A glutamate in a loop, flanked by an isoleucine and a histidine, is the landmark of this site on a translation elongation factor-like protein from the Parcubacteria group. The binder is a nanobody, numbered sequentially along its chain. All structures and binding outcomes here come from computer prediction, and none is measured.

Target sequence: MEKEIGKVVHYFDHVQAAVVALTADLKIGDTVKFVRHDEEVFHQKVESMQIEHKAVTEAKAGEETAIKVEHKVKQGTIVYKIEE

Starting nanobody: QVQLQESGGGLVQAGDSLRLSCTTSGSIFSRLAMGWFRQAPGEEREFGASILPDGDTLYADSVKGRFTISRDNAKNTVYLQMNSLKAEDTAVYYCAAKIRDPRILGNRYKYWGQGTQVTVSS

Computed backbone of the complex, before any changes:
Amino acid sequence: MEKEIGKVVHYFDHVQAAVVALTADLKIGDTVKFVRHDEEVFHQKVESMQIEHKAVTEAKAGEETAIKVEHKVKQGTIVYKIEE
Amino acid sequence: QVQLQESGGGLVQAGDSLRLSCTTSGSIFSRLAMGWFRQAPGEEREFGASILPDGDTLYADSVKGRFTISRDNAKNTVYLQMNSLKAEDTAVYYCAAKIRDPRILGNRYKYWGQGTQVTVSS
């Protein structure tokens, strides 16, 4: 089951981090799927999250969090949380 | 410094509509991401909607399809149009703002209004 949880609003190339504006809570260990034009680009486990250069273990809806990502993502990419 | 002032709250019946306004002070409105949050008695403050400087919008599932956030840069104002109101929408609604800074990995809303009460009776 998949729940839309945010949108990529920025990407930092040299640290491979996507900034996601959240519409639902997210935590370390969640599996997220990145989607453009209704097709999956990739999915991964959330293993690193930061807010304002501080590591966090969770981020709440309405916050922006930087997530270390395995692949470059574009602004506007929709992020889903995959639940078993 | 950014000052936020909400208005438009009140008592309405279930099924009614209501429009909230939030006026900002300061010269940087066009660089702000704006949001609406709400807090019911005994609950944590929860995200409702946000609008980015480029006009892109985001909504929590609980309000998606019923609430519309918009902005008017000429008036330094953000709006929340609330349709099909339900008793569970009863809360204090807070306007919030943040400045986007590309040097910072993620950021939080830093500026908050005083809140406006919305009460939906059945």

That glutamate is the target's Glu52. The nanobody's CDR3 loop hydrogen bonds with it and reaches the target's Phe12, His53, Glu63 and Glu64. CDR2 meets the target's Lys7 and Thr23, while framework residues Phe37 and Phe47 rest against the target's Gly62. Every swap below is made in the nanobody.

Round 1 makes I104M + L105Y in CDR3, and the variant outperforms the starting design in silico. Ile104 only leans on the target's Glu52, whereas Met104 packs against both Glu52 and His53 and forms backbone hydrogen bonds with them. Tyr105 keeps the leucine's contacts with the target's Phe12, His53 and Ala66 and extends to Gln50. Either swap could account for the gain, and both carry forward.

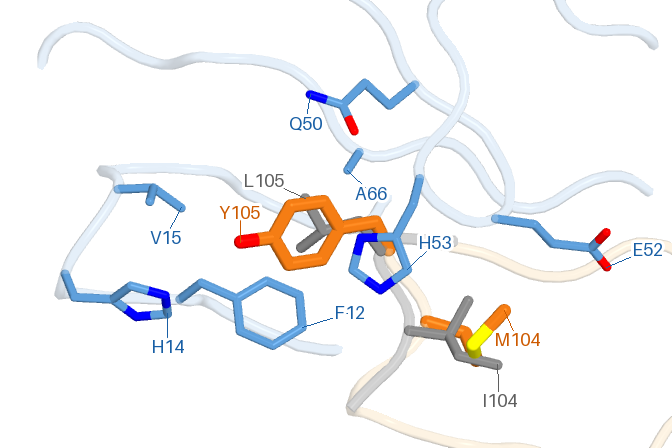
I104M + L105Y by the target's Phe12, Gln50, Glu52 and His53, with old side chains gray, new ones orange and target residues blue. The close-ups each come from a single predicted structure, whose polar contacts are dashed; the description keeps to bonds found in a majority of the models.

In round 2, L52S + R108A underperforms the best design so far in silico by a wide margin. CDR2's Leu52 only grazes the target's Val9, so serine has little to lose. In CDR3, Ala108 keeps a backbone hydrogen bond to the target's Glu52 but gives up the arginine's packing on Ile51 and salt bridge with Glu63, the likelier cause. The nanobody's Asp56 also loses the target's Lys7.

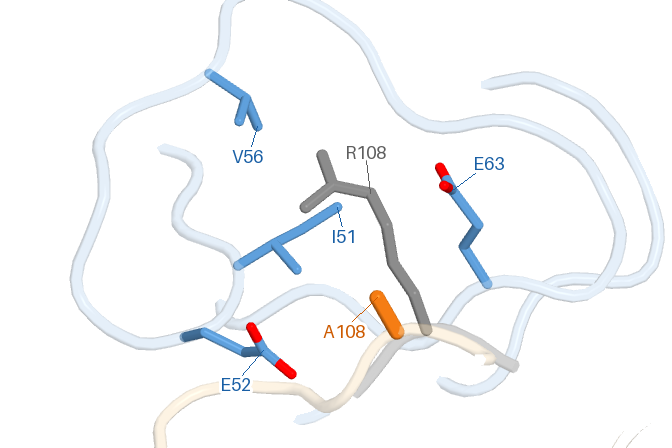
R108A near the target's Ile51, Glu52 and Glu63.

Round 3 tries L58I + R108S, which underperforms heavily in silico. The variant cannot be placed reliably on the target, so there are no new contacts to read. It removes Arg108 again and reshapes the CDR2 side chain lying on the target's Lys7 and Thr23, and either change could matter.

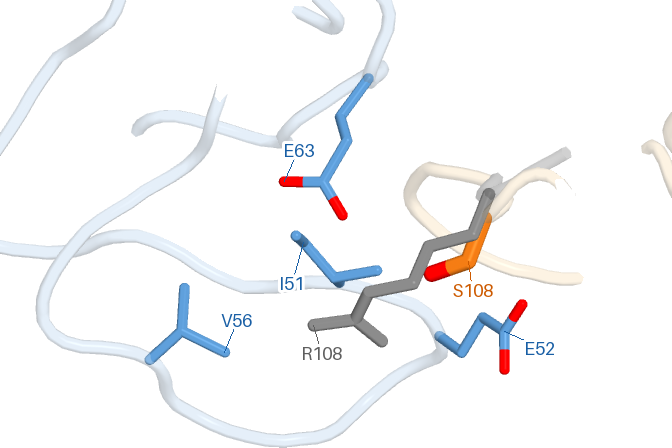
R108S with the target's Ile51, Glu52 and Glu63.

With T57I + R103K, round 4 roughly matches the best design so far in silico. Position 57 in CDR2 only brushes the target's Lys7 before and after. Position 103 in CDR3 bonds to the target's His53 through its backbone, which lysine supplies as well as arginine. The pair is not kept.

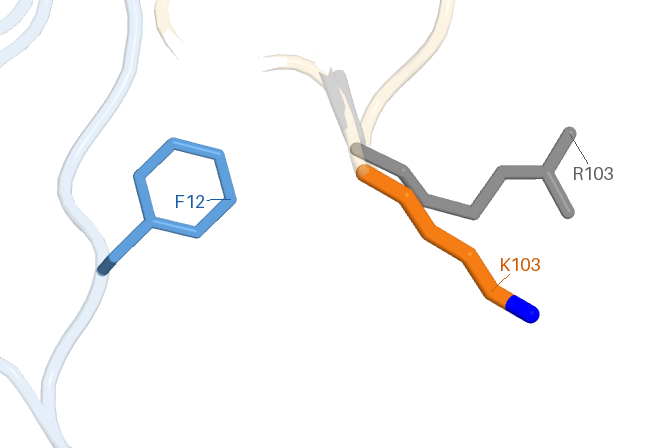
R103K beside the target's Phe12.

Round 5 brings Y59P + G106E and underperforms badly in silico. In CDR3, Glu106 keeps the glycine's backbone bond with the target's Glu52 and adds contacts with Ile51, His53 and Thr65, but it puts a negative charge near several target glutamates. CDR2's position 59 stays marginal at the target's Thr23, while the nanobody's Phe37 comes off Gly62. The new contacts evidently do not cover the costs.

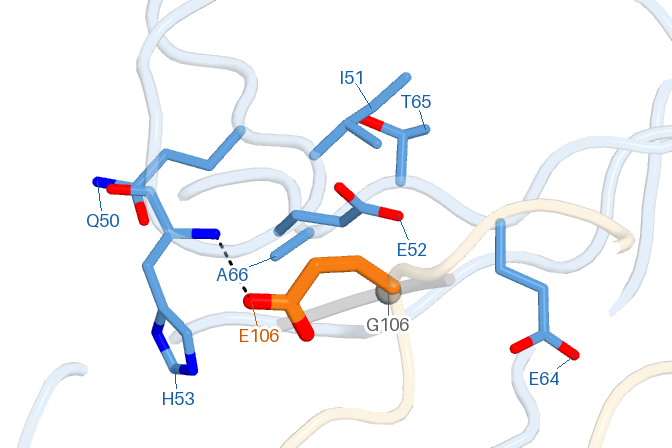
G106E among the target's Ile51, Glu52, His53 and Thr65.

R100P + Y105H, in round 6, also underperforms by a long way in silico. Proline drops the CDR3 arginine's packing on the target's Val9 and its salt bridge with Glu64. His105 holds most of the tyrosine's contacts, but the nanobody's Asn107 loses its backbone bond with the target's Glu64. Proline may be distorting the loop, although the histidine could share the blame.

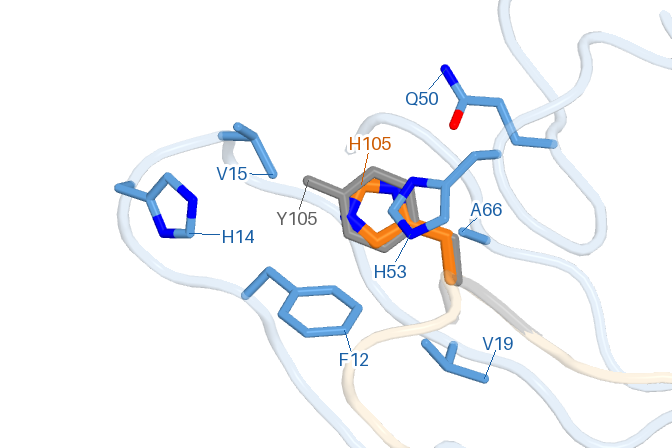
Y105H facing the target's Phe12, Gln50, His53 and Ala66.

Round 7 changes CDR2 with L58V + Y59Q, and the result greatly underperforms in silico. The shorter Val58 still touches the target's Thr23 but no longer reaches Lys7, and the nanobody's Asp56 stops packing there too. Gln59, like tyrosine, hardly meets the target. A new backbone bond from the nanobody's Thr57 to Lys7 seems a poor substitute for the lost packing.

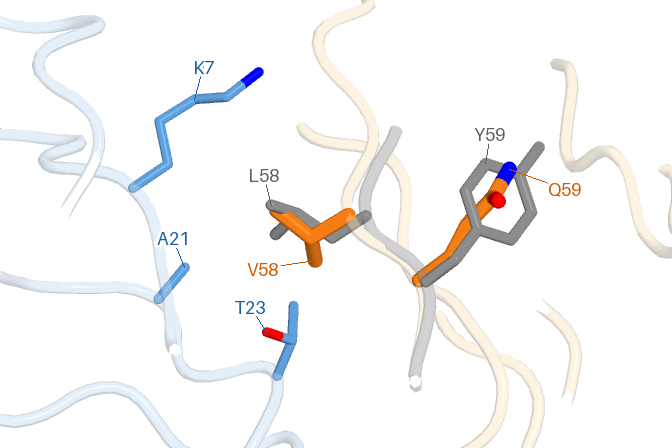
L58V + Y59Q by the target's Lys7, Ala21 and Thr23.

Round 8 tests L52F + P102H, which outperforms the best design so far in silico. In CDR3, Pro102 touches the target's His10, and the larger histidine covers Val9 as well. CDR2's Phe52 makes only glancing contact with the target's Ala21 and Glu64. Fuller coverage of the Val9 strand may help, though a few contacts elsewhere disappear. Both swaps are kept.

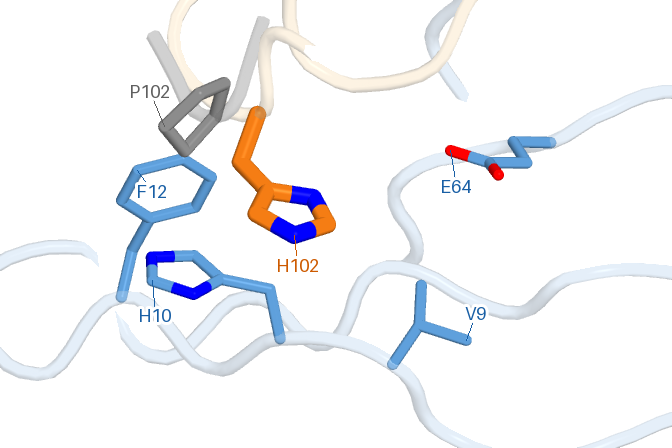
P102H near the target's Val9, His10, Phe12 and Glu64.

In round 9, T57P + N107Y underperforms in silico. CDR3's Tyr107 keeps the backbone bond with the target's Glu64 but shifts its packing from Glu52 to Glu64, and Pro57 loses a faint touch on the target's Lys7. The nanobody's Met104 loses its backbone bonds with the target's Glu52 and His53, suggesting a less well seated loop.

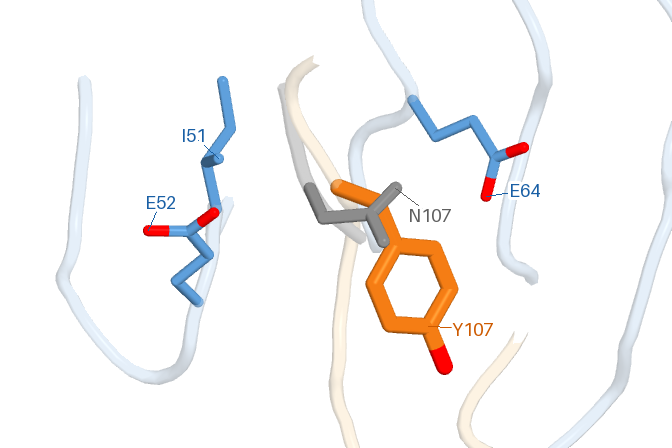
N107Y with the target's Ile51, Glu52 and Glu64.

M104T + G106Y follows in round 10 and underperforms in silico. Tyr106 spreads over a broad patch of the target, including Phe12, Val19, Gln50 through His53, and Ala66. However, Thr104 retains none of the methionine's contacts, and the nanobody's His102 and Arg103 let go as well. The large side chain may gain its contacts by displacing its neighbors.

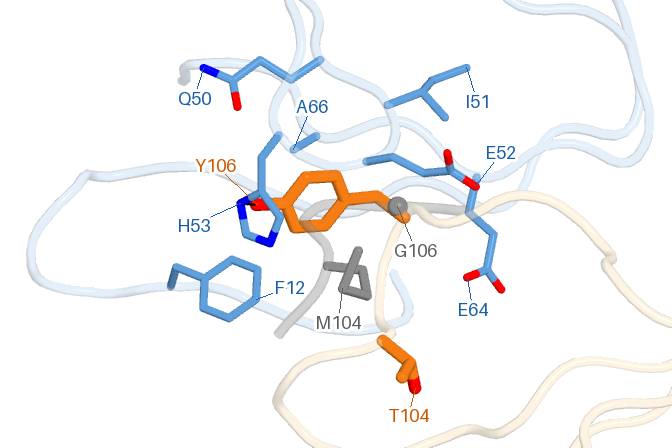
M104T + G106Y by the target's Phe12, Gln50, Glu52, His53 and Ala66.

Round 11 makes the single swap R100N, which outperforms the best design so far in silico. The arginine's salt bridge with the target's Glu64 goes, and asparagine scarcely touches that residue. Instead, the nanobody's His102 gains a hydrogen bond to Glu64, perhaps because the shorter side chain leaves it room. This salt bridge is therefore dispensable here, and Asn100 carries forward.

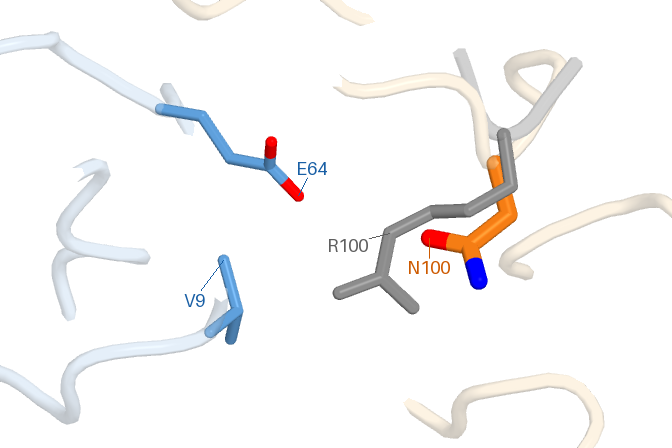
R100N near the target's Val9 and Glu64.

For round 12 the swaps are G106K + Y109E, and the variant underperforms severely in silico. No dependable binding arrangement emerges. Lysine adds bulk where glycine lies against the target's Glu52, and glutamate replaces a CDR3 ring resting on the target's Gly62 with a negative charge near Glu63 and Glu64. Either could be disruptive.

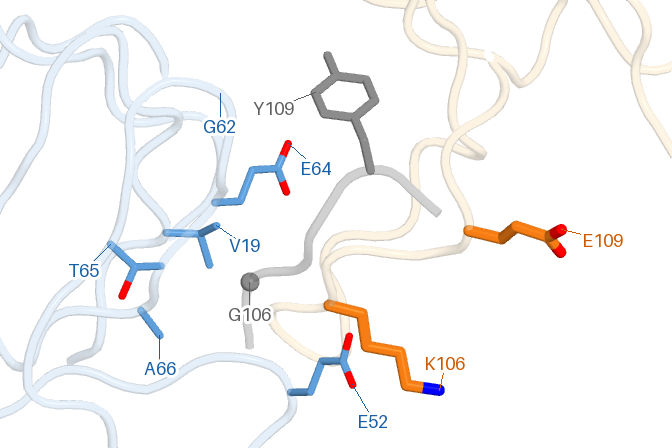
G106K + Y109E with the target's Glu52, Gly62 and Glu64.

Round 13, Y105F + G106H, comes out about level with the best design so far in silico. Phe105 keeps only the target's His53, and His106 makes just fleeting contact with Glu52 and Glu64. The nanobody's Met104 trades its backbone bonds for packing on the target's Phe12, Gln50 and Ile51. This rearrangement may offset the losses, but the pair is not adopted.

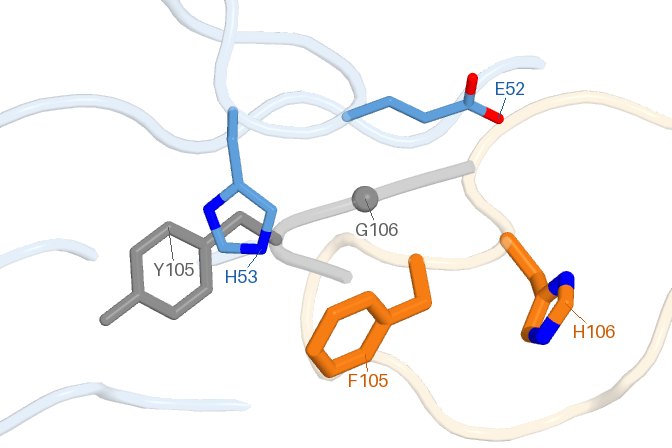
Y105F + G106H by the target's Glu52 and His53, with the old binder laid onto the new pose.

In round 14, R103K + Y109F outperforms the best design so far in silico. Lys103 keeps the backbone bond to the target's His53, and Phe109 sits on Gly62 as tyrosine does. The only other change is a lost salt bridge between the nanobody's Glu44 and the target's Lys60, so the contacts do not explain the gain. Both swaps stay.

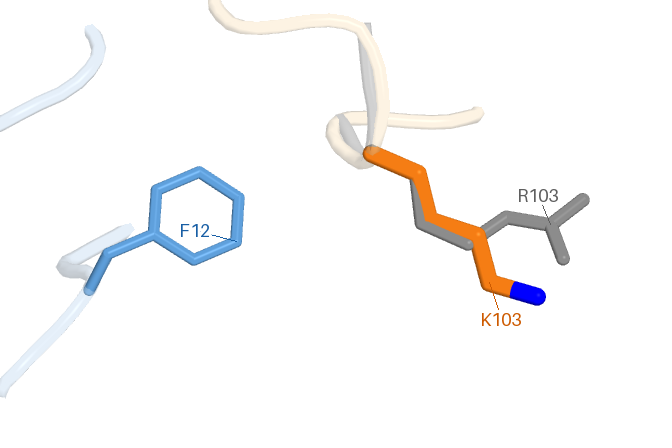
R103K alongside the target's Phe12.

Round 15 introduces K103F + M104E and performs on a par with the best design so far in silico. Both positions keep their backbone bonds to the target's loop, and Glu104 preserves the packing on Glu52 and His53 while adding a hydrogen bond to His53. Backbone placement seems to matter more here than side chain chemistry. Neither swap is kept.

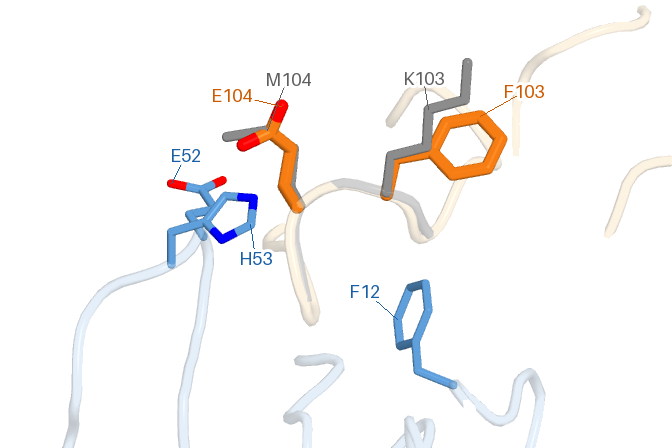
K103F + M104E near the target's Phe12, Glu52 and His53.

Y59P on its own, in round 16, underperforms in silico. Neither side chain does more than skim the target's Thr23, yet the nanobody's Phe37 leaves the target's Gly62, as in round 5. Proline lacks a backbone NH and may disturb the strand that supports this face of the nanobody.

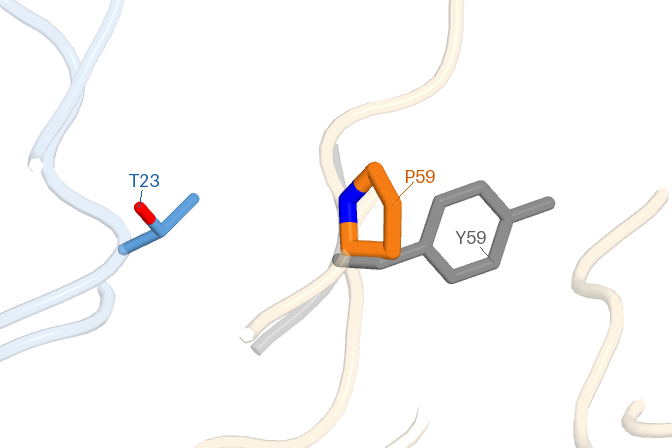
Y59P by the target's Thr23.

Round 17 makes K98A in CDR3, which underperforms in silico. Alanine cannot replace the lysine's salt bridge with the target's Glu64. The nanobody's Gly106 also loses its backbone bond with the target's Glu52, and Tyr105 slips off Gln50, so Lys98 probably helps hold the whole loop in place.

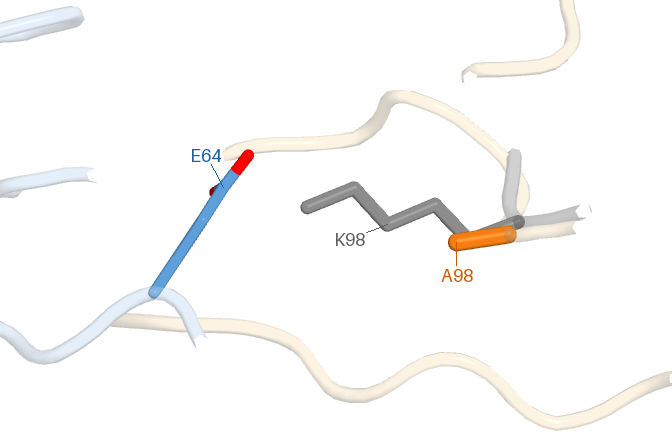
K98A opposite the target's Glu64.

In round 18, L58D underperforms sharply in silico. Leucine packs on the target's Lys7, Ala21 and Thr23. Aspartate keeps Thr23 and forms a salt bridge with Lys7, but loses the other packing, and the nanobody's Phe37 comes away from the target's Gly62. This patch appears to need nonpolar bulk more than a matching charge.

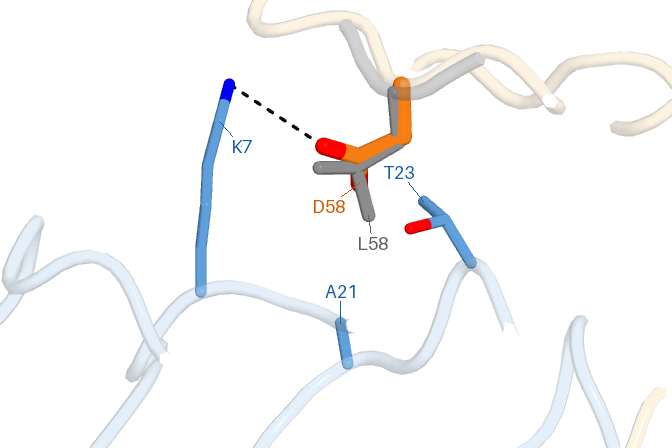
L58D against the target's Lys7, Ala21 and Thr23.

Round 19 combines K98Y + F109H, and the variant underperforms drastically in silico. Its position on the target is too uncertain to interpret. The swaps remove the charge paired with the target's Glu64 and put a more polar ring in place of the one on Gly62, and their effects cannot be separated.

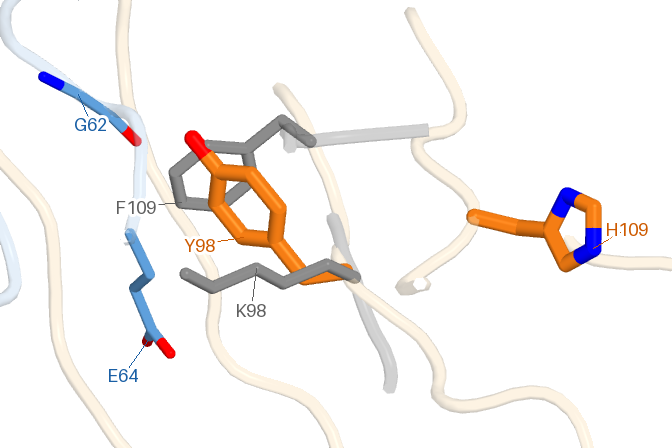
K98Y + F109H by the target's Gly62 and Glu64, with the variant laid onto the earlier design's pose.

The best design overall is the one from round 14, carrying L52F + R100N + P102H + R103K + I104M + L105Y + Y109F. It far outperforms the starting nanobody in silico, and its interface is predicted with confidence.

Final nanobody: QVQLQESGGGLVQAGDSLRLSCTTSGSIFSRLAMGWFRQAPGEEREFGASIFPDGDTLYADSVKGRFTISRDNAKNTVYLQMNSLKAEDTAVYYCAAKINDHKMYGNRFKYWGQGTQVTVSS

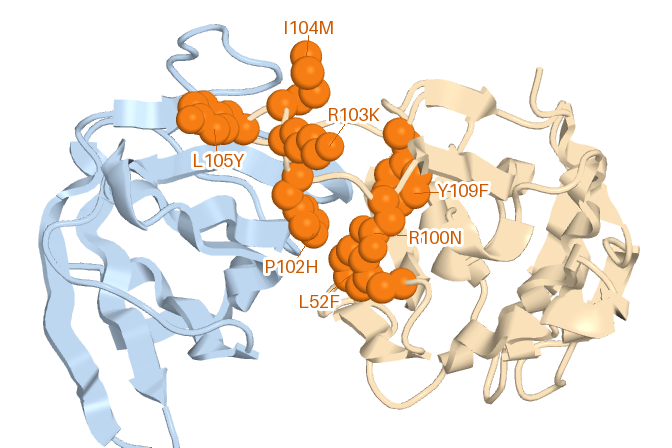
The whole final complex, with the target pale blue, the nanobody pale orange and the side chains that differ from the start as orange spheres.

The predictions favor a CDR3 whose backbone, from position 103 to 107, hydrogen bonds with the target's Glu52, His53 and Glu64. Around it, they favor Tyr105 on the target's Phe12 patch, His102 across Val9 and His10, and asparagine over arginine at position 100. The positive side chains to keep are Lys98 for the target's Glu64 and probably Arg108 for Glu63, although Arg108 is only ever changed in pairs. Positions 103 and 104 tolerate varied chemistry as long as their backbone bonds survive.

Away from that loop, the predictions favor nonpolar packing, with Leu58 on the target's Lys7, Ala21 and Thr23, and the rings of Phe37, Phe47 and Phe109 on its Gly62. They disfavor a shorter or charged side chain at position 58 and proline at 59. No variant that replaces Gly106 comes out ahead, and those with a charge there fare especially poorly, though always alongside a second swap. An added contact or salt bridge is not expected to help if it unseats the contacts around it.